Side-chain substitutions in a minibinder against a MarR family protein

The target was a bacterial MarR family protein, or possibly one domain of it: MPDSNVFNMKREEVLNLLREVTASPGMTQRELSSKIGISLGKLNFILRACIEKGLVKVSNFKKANNRSAYLYYLTPEGFEEKARITYHFLKRKTLEYEALEREIRLLKAELSESKITSRIND

The site combined a largely helical surface with neighbouring strands. The starting binder had 64 residues, forming two helices joined by a loop: MYEKYEKRYKELSARLKRVLDKANEADGPVDEEALDEVLRLIYKAFKKALKAYIEKKEEEEANQ

Here is the predicted structure of the unmutated complex.
Amino acid sequence: MPDSNVFNMKREEVLNLLREVTASPGMTQRELSSKIGISLGKLNFILRACIEKGLVKVSNFKKANNRSAYLYYLTPEGFEEKARITYHFLKRKTLEYEALEREIRLLKAELSESKITSRIND
Amino acid sequence: MYEKYEKRYKELSARLKRVLDKANEADGPVDEEALDEVLRLIYKAFKKALKAYIEKKEEEEANQ
Repeated sequence: MPDSNVFNMKREEVLNLLREVTASPGMTQRELSSKIGISLGKLNFILRACIEKGLVKVSNFKKANNRSAYLYYLTPEGFEEKARITYHFLKRKTLEYEALEREIRLLKAELSESKITSRIND
Repeated sequence: MYEKYEKRYKELSARLKRVLDKANEADGPVDEEALDEVLRLIYKAFKKALKAYIEKKEEEEANQ
């Protein structure tokens, strides 16, 4: 069964999609999937879900050479969702950093004790 | 301040729709300068709103 780690990876992919939609108008789904680093099928699934939830809109437009392109853009709801996920991710990464920092302090303390023990035995 | 910012974003989204609709009605290419400008303004608005959202969340946590 999938665990919470698989679910969290989906959150990062949604955030990455919302970022790229804002930054890269006119990209194809294949270009978006390549830039984000996920399969085309997974991109299509996530993008469809975002459109269905009203977070992203799609429009066709023609470029100056008369070739059609797709514009994906955030709605106000999509914009709020991006901010919410960004804040959640920031909080999670901060907690991970604090845990790592504590582990490093413990390792440094162990090294200092080993140093002291070695000097005493010498 | 949040509500004023949301209103600006909705105005820019409506402007984007008009740029796209105008090209579609003419069955011709989009005005790329107008499209680029409105998308730039939307991106700018999003960056400001993210900052405001983070500040609001930090304020809420400080008041707990």

All structures and outcomes here were predicted by computation, and none was measured. Each round altered the parent, meaning the best design up to that point.

Round 1 made F46D in the binder's second helix, which was predicted to boost binding greatly. The phenylalanine had rested against target L74 and F79. The aspartate touched target T22 and F79 and formed a salt bridge with K82, while binder Y9 lost its hydrogen bond to the target's L74 backbone. Aspartate is a natural partner for lysine, although that pairing need not have caused the gain. This variant became the parent.

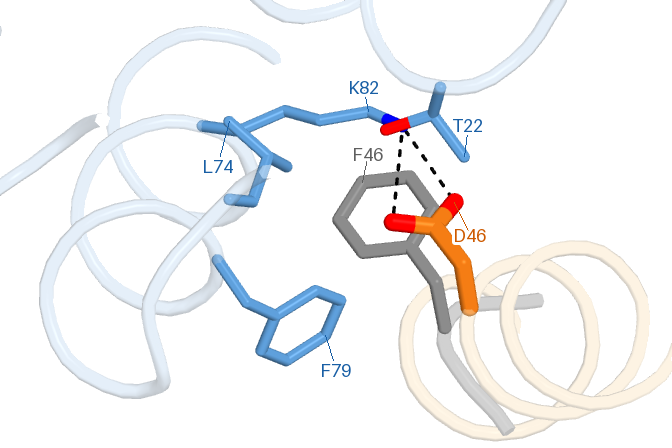
F46D beside target T22, L74, F79 and K82, with the old side chain gray, the new one orange and target residues blue. In every panel, a dashed line is a polar contact in that particular model; the text counts only contacts that most of the models share.

In round 2, D46A was predicted to be very harmful. Alanine lacks the carboxylate that had paired with target K82, and the binder could no longer be placed reliably. The parent kept D46.

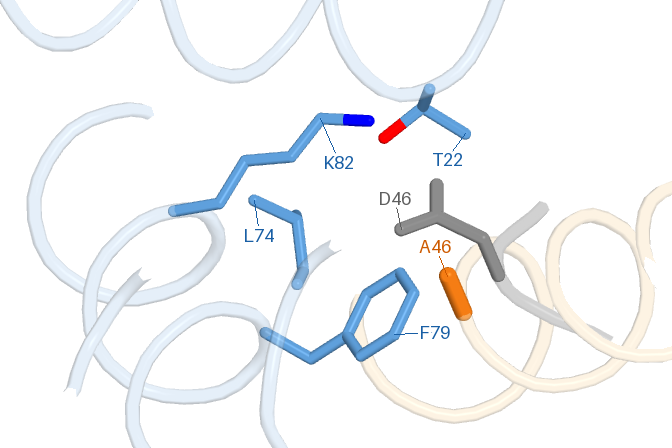
D46A with target T22, L74, F79 and K82.

Round 3 combined V30W with D46V and was predicted to diminish binding sharply. In the parent's loop, V30 lay against target F61 and shared a backbone hydrogen bond with K62, while binder D46 paired with target K82. The discarded variant had no dependable pose, and neither substitution could be blamed alone.

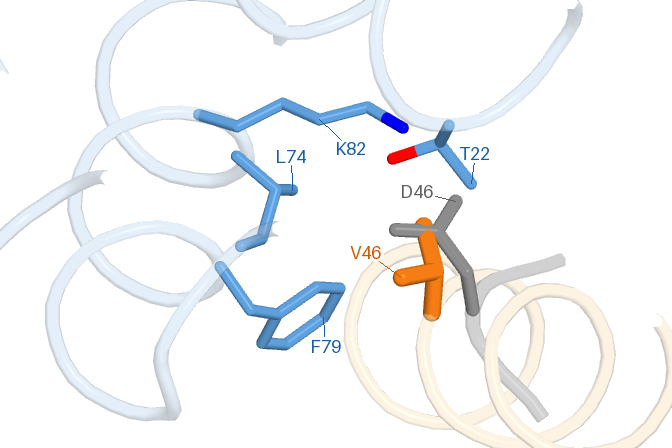
D46V, overlaid on the parent's pose, with target T22, L74, F79 and K82.

D46G, in round 4, was predicted to be harmless but no improvement, so the parent stayed. Glycine gave up the salt bridge and only grazed target F79. The bridge therefore seemed dispensable, and the contacts did not explain why glycine was tolerated when alanine was not.

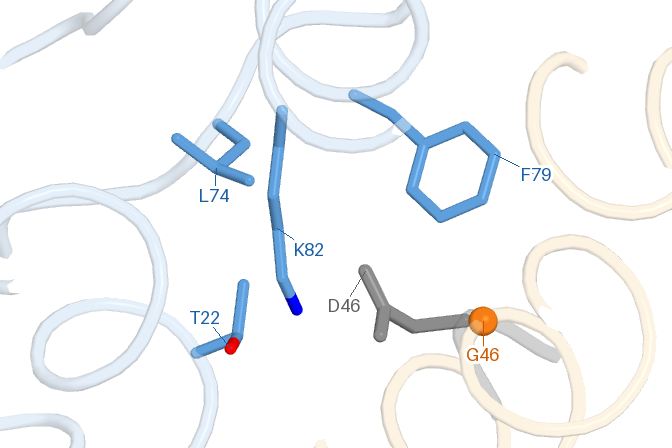
D46G with target T22, L74, F79 and K82.

Round 5 tried I54A in the second helix, and predicted binding fell steeply. Isoleucine had spanned target T86 and Y87, whereas alanine reached only Y87. Binder Y2 gained contact with target E80 and binder Y9 regained its hydrogen bond, but these apparently could not replace the lost packing.

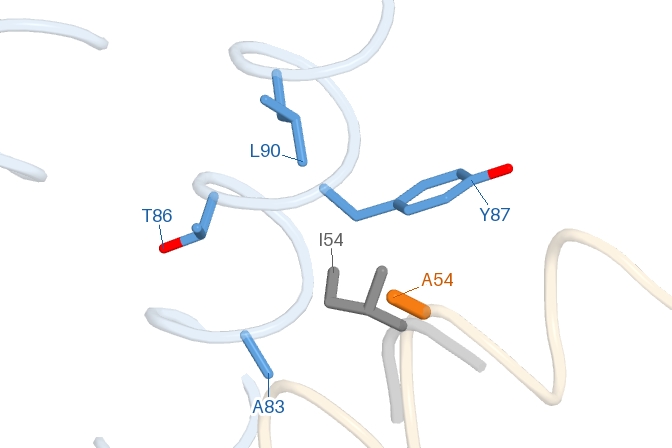
I54A with target A83, T86, Y87 and L90.

Round 6 paired Y43A with I54F, a combination predicted to be very harmful. Trimming binder Y43, also in the second helix, removed its contacts with target T22 and A23. The new phenylalanine met target L90 instead of T86 and Y87. Either change could have been responsible, and neither was kept.

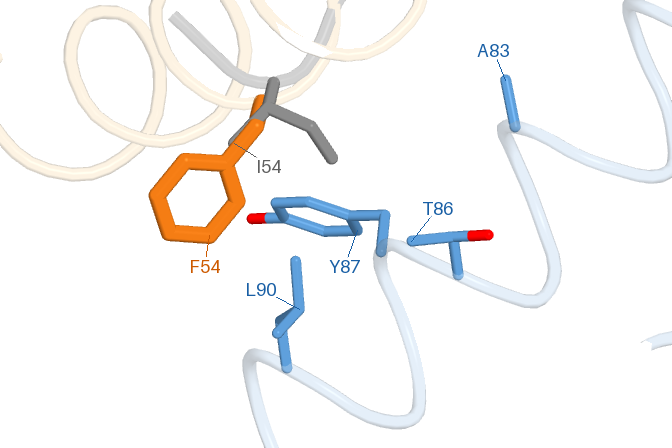
I54F with target A83, T86, Y87 and L90.

In round 7, K10V in the first helix was predicted to be neutral. Both side chains leaned on target P76, suggesting that valine could stand in for the hydrocarbon part of lysine. Binder Y9 recovered its bond to the target's L74 backbone, but the parent was unchanged.

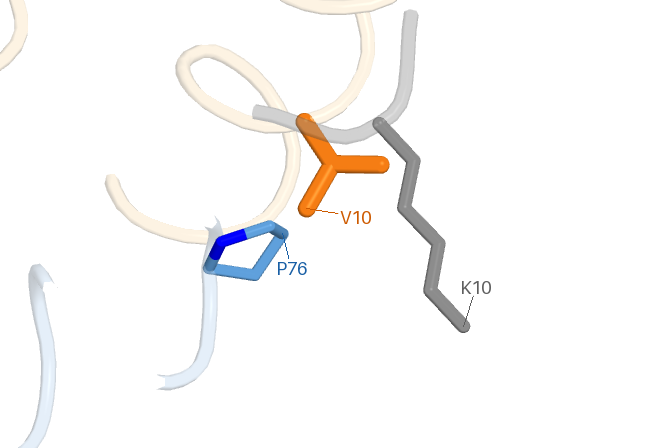
K10V with target P76.

I54M, in round 8, was predicted to diminish binding. Methionine touched target T86 and Y87 just as isoleucine had, so its partners did not explain the loss. Perhaps branched isoleucine fitted this helical surface better than a shorter, bulkier or more flexible side chain. I54 stayed.

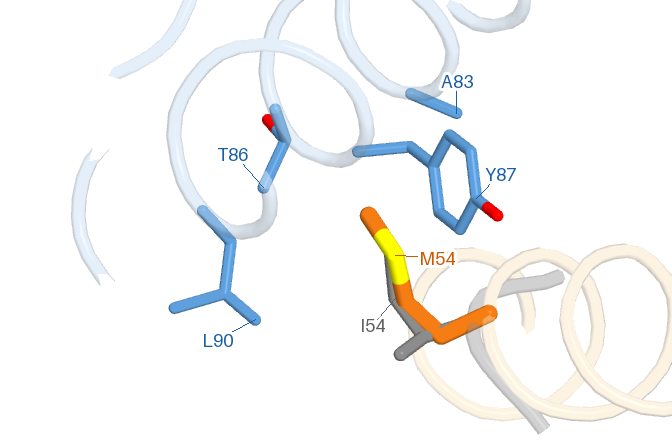
I54M with target A83, T86, Y87 and L90.

Round 9 introduced L20K and D46E, together predicted to diminish binding greatly. Binder position 20, in the first helix, traded hydrophobic contact with target F61 for hydrogen bonds to N60. The longer acid at 46 touched target T22 and L74 but left F79 and K82. Elsewhere, binder Y2 reached target P76, and binder D27 lost its salt bridge to target K62. The two effects could not be separated, and both substitutions were dropped.

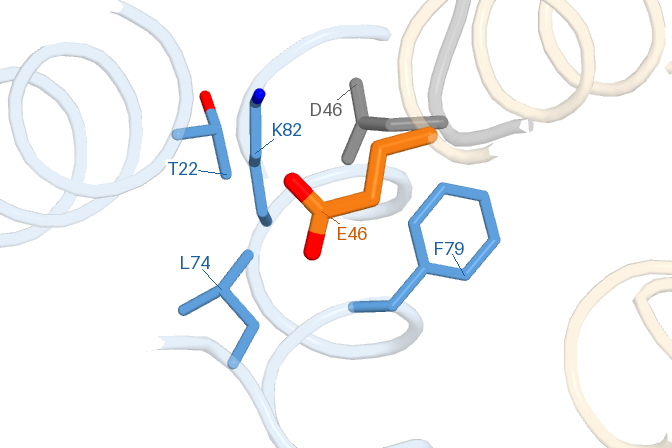
D46E with target T22, L74, F79 and K82.

In round 10, Y53I in the second helix was predicted to be very harmful. Tyrosine had covered target A83 and R84, but isoleucine scarcely reached A83. The pose shifted, and binder Y9, L39 and A49 lost contact with target P76, L71 and F79, respectively. The broad ring probably helped seat the binder, and it was retained.

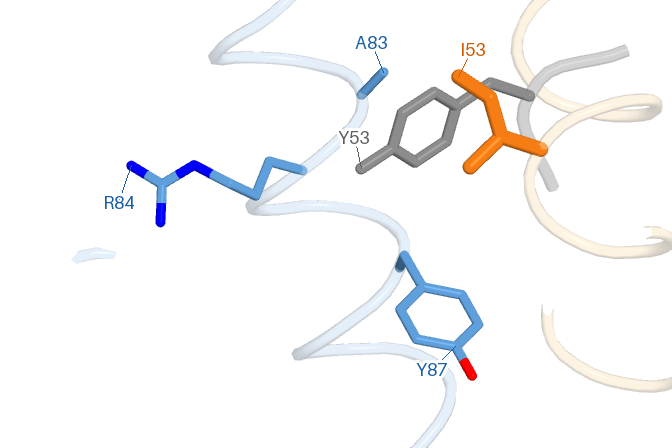
Y53I with target A83, R84 and Y87.

Round 11 made K17D in the first helix, which was predicted to be helpful. Lysine had found no stable partner, whereas aspartate formed a salt bridge with target K57 and a hydrogen bond with Y73. Reversing the charge plausibly suited this lysine-bearing strand. Binder L20, E32 and L50 also gained contact with target S59, K63 and F79, respectively. The new parent carried F46D and K17D.

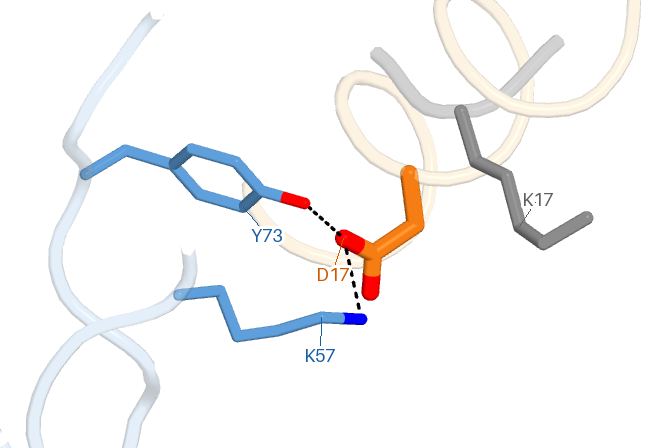
K17D with target K57 and Y73.

A49T, in round 12, was predicted to diminish binding severely. The alanine, in the second helix, had sat against target F79, and with threonine no reliable pose emerged. There may have been too little room for a branched, polar side chain. The parent kept A49.

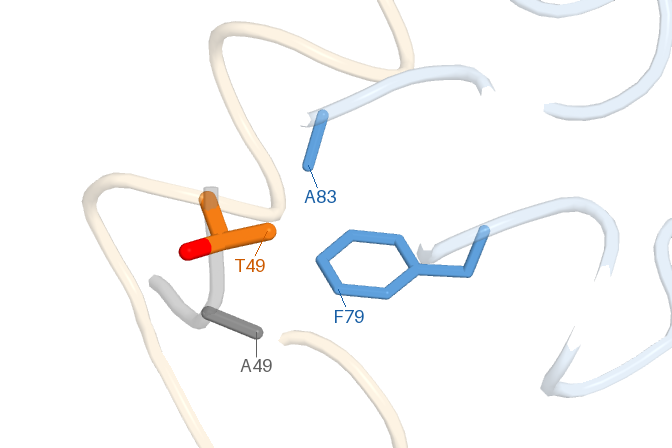
A49T, overlaid on the parent's pose, with target F79 and A83.

Round 13 combined Y2E with Y53I and was predicted to be very harmful. Binder position 2 lost its contact with target F79, position 53 kept only target R84, and the binder adopted a different pose. Y53I had already been costly alone, so the part played by Y2E was unclear. Neither was carried forward.

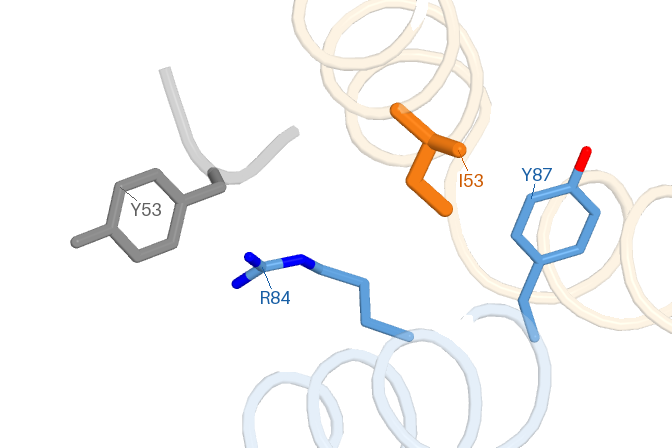
Y53I, with the parent overlaid on the new pose, beside target R84 and Y87.

In round 14, S13K in the first helix was predicted to diminish binding greatly. Serine had touched target P76, whereas lysine lay against Y73, and binder D17 lost both its salt bridge and its hydrogen bond. Binder Y9 left target F79 and bonded to the L74 backbone, while binder Y2 met target E80. The long, positive side chain probably disrupted the arrangement around D17, one helical turn away. S13 stayed.

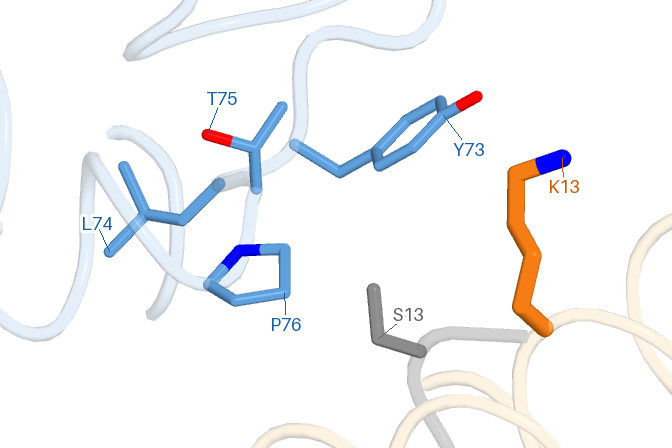
S13K with target Y73, L74, T75 and P76.

E32N, in round 15, was predicted to be very harmful. Early in the second helix, the glutamate had rested on target K63 and hydrogen-bonded to the A64 backbone. Shorter, uncharged asparagine may have been unable to do likewise, but the rejected variant gave no trustworthy pose to inspect.

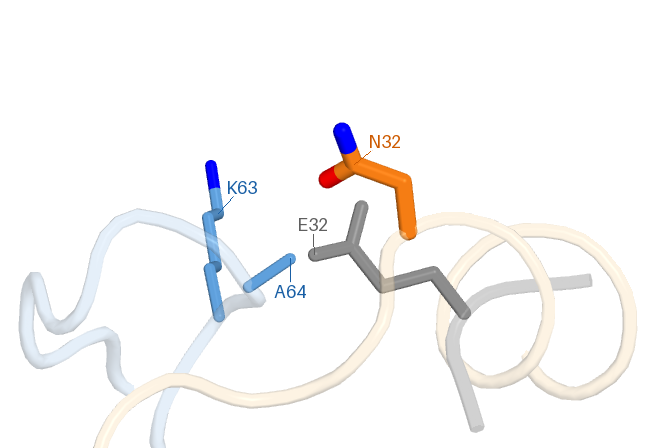
E32N, overlaid on the parent's pose, with target K63 and A64.

Round 16 paired E6F with P29W and was predicted to boost binding. In the first helix, E6 had held a negative charge near target E80, whereas phenylalanine nestled against P76, F79 and E80. In the loop, proline had only brushed target K62, K63 and A64, while tryptophan lay against K62, K63 and N66. Binder D27 and G28 gained backbone hydrogen bonds to target K62, although binder N24 lost its bond to the target's N60 backbone. Reduced repulsion and fuller packing may both have helped, but neither substitution was tested alone. Both were kept.

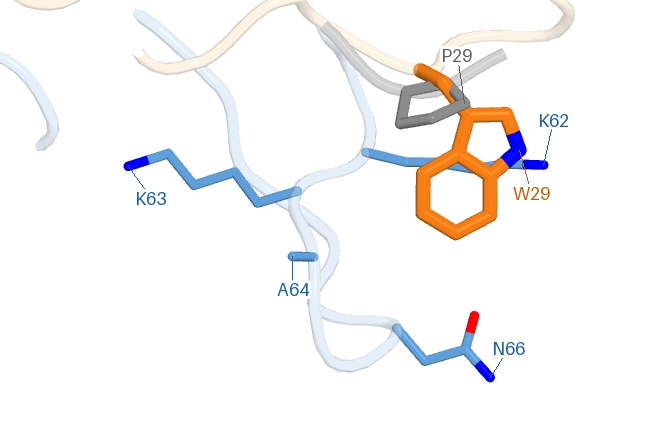
P29W with target K62, K63, A64 and N66.

The best design of the series carried E6F, K17D, P29W and F46D, and was predicted to bind far better than the start: MYEKYFKRYKELSARLDRVLDKANEADGWVDEEALDEVLRLIYKADKKALKAYIEKKEEEEANQ

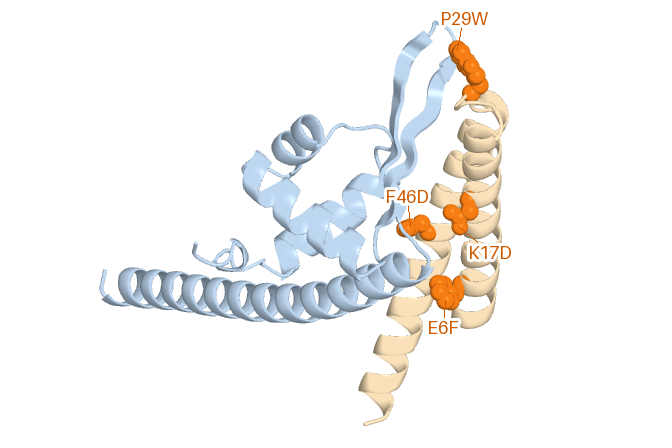
The final complex, with the target pale blue, the binder pale orange and side chains that differ from the start as orange spheres.

Against the target's helices, the predictions favored closely fitted binder side chains: a small alanine at 49, an aromatic tyrosine at 53 and a branched isoleucine at 54. At 46 they favored aspartate near target K82, although glycine did about as well. Along the target's strands, they favored acids at binder positions 17 and 32, with hydrophobic L20 and V30 remaining against target F61 and the loop backbone bonded to target K62. Aromatic residues at binder positions 6 and 29 were favored as a pair, and position 10 accepted lysine or valine.

The predictions argued against phenylalanine or alanine at binder position 46, threonine at 49, isoleucine at 53, and alanine or methionine at 54. They also disfavored asparagine at 32 and a long, positive lysine at 13 or 17.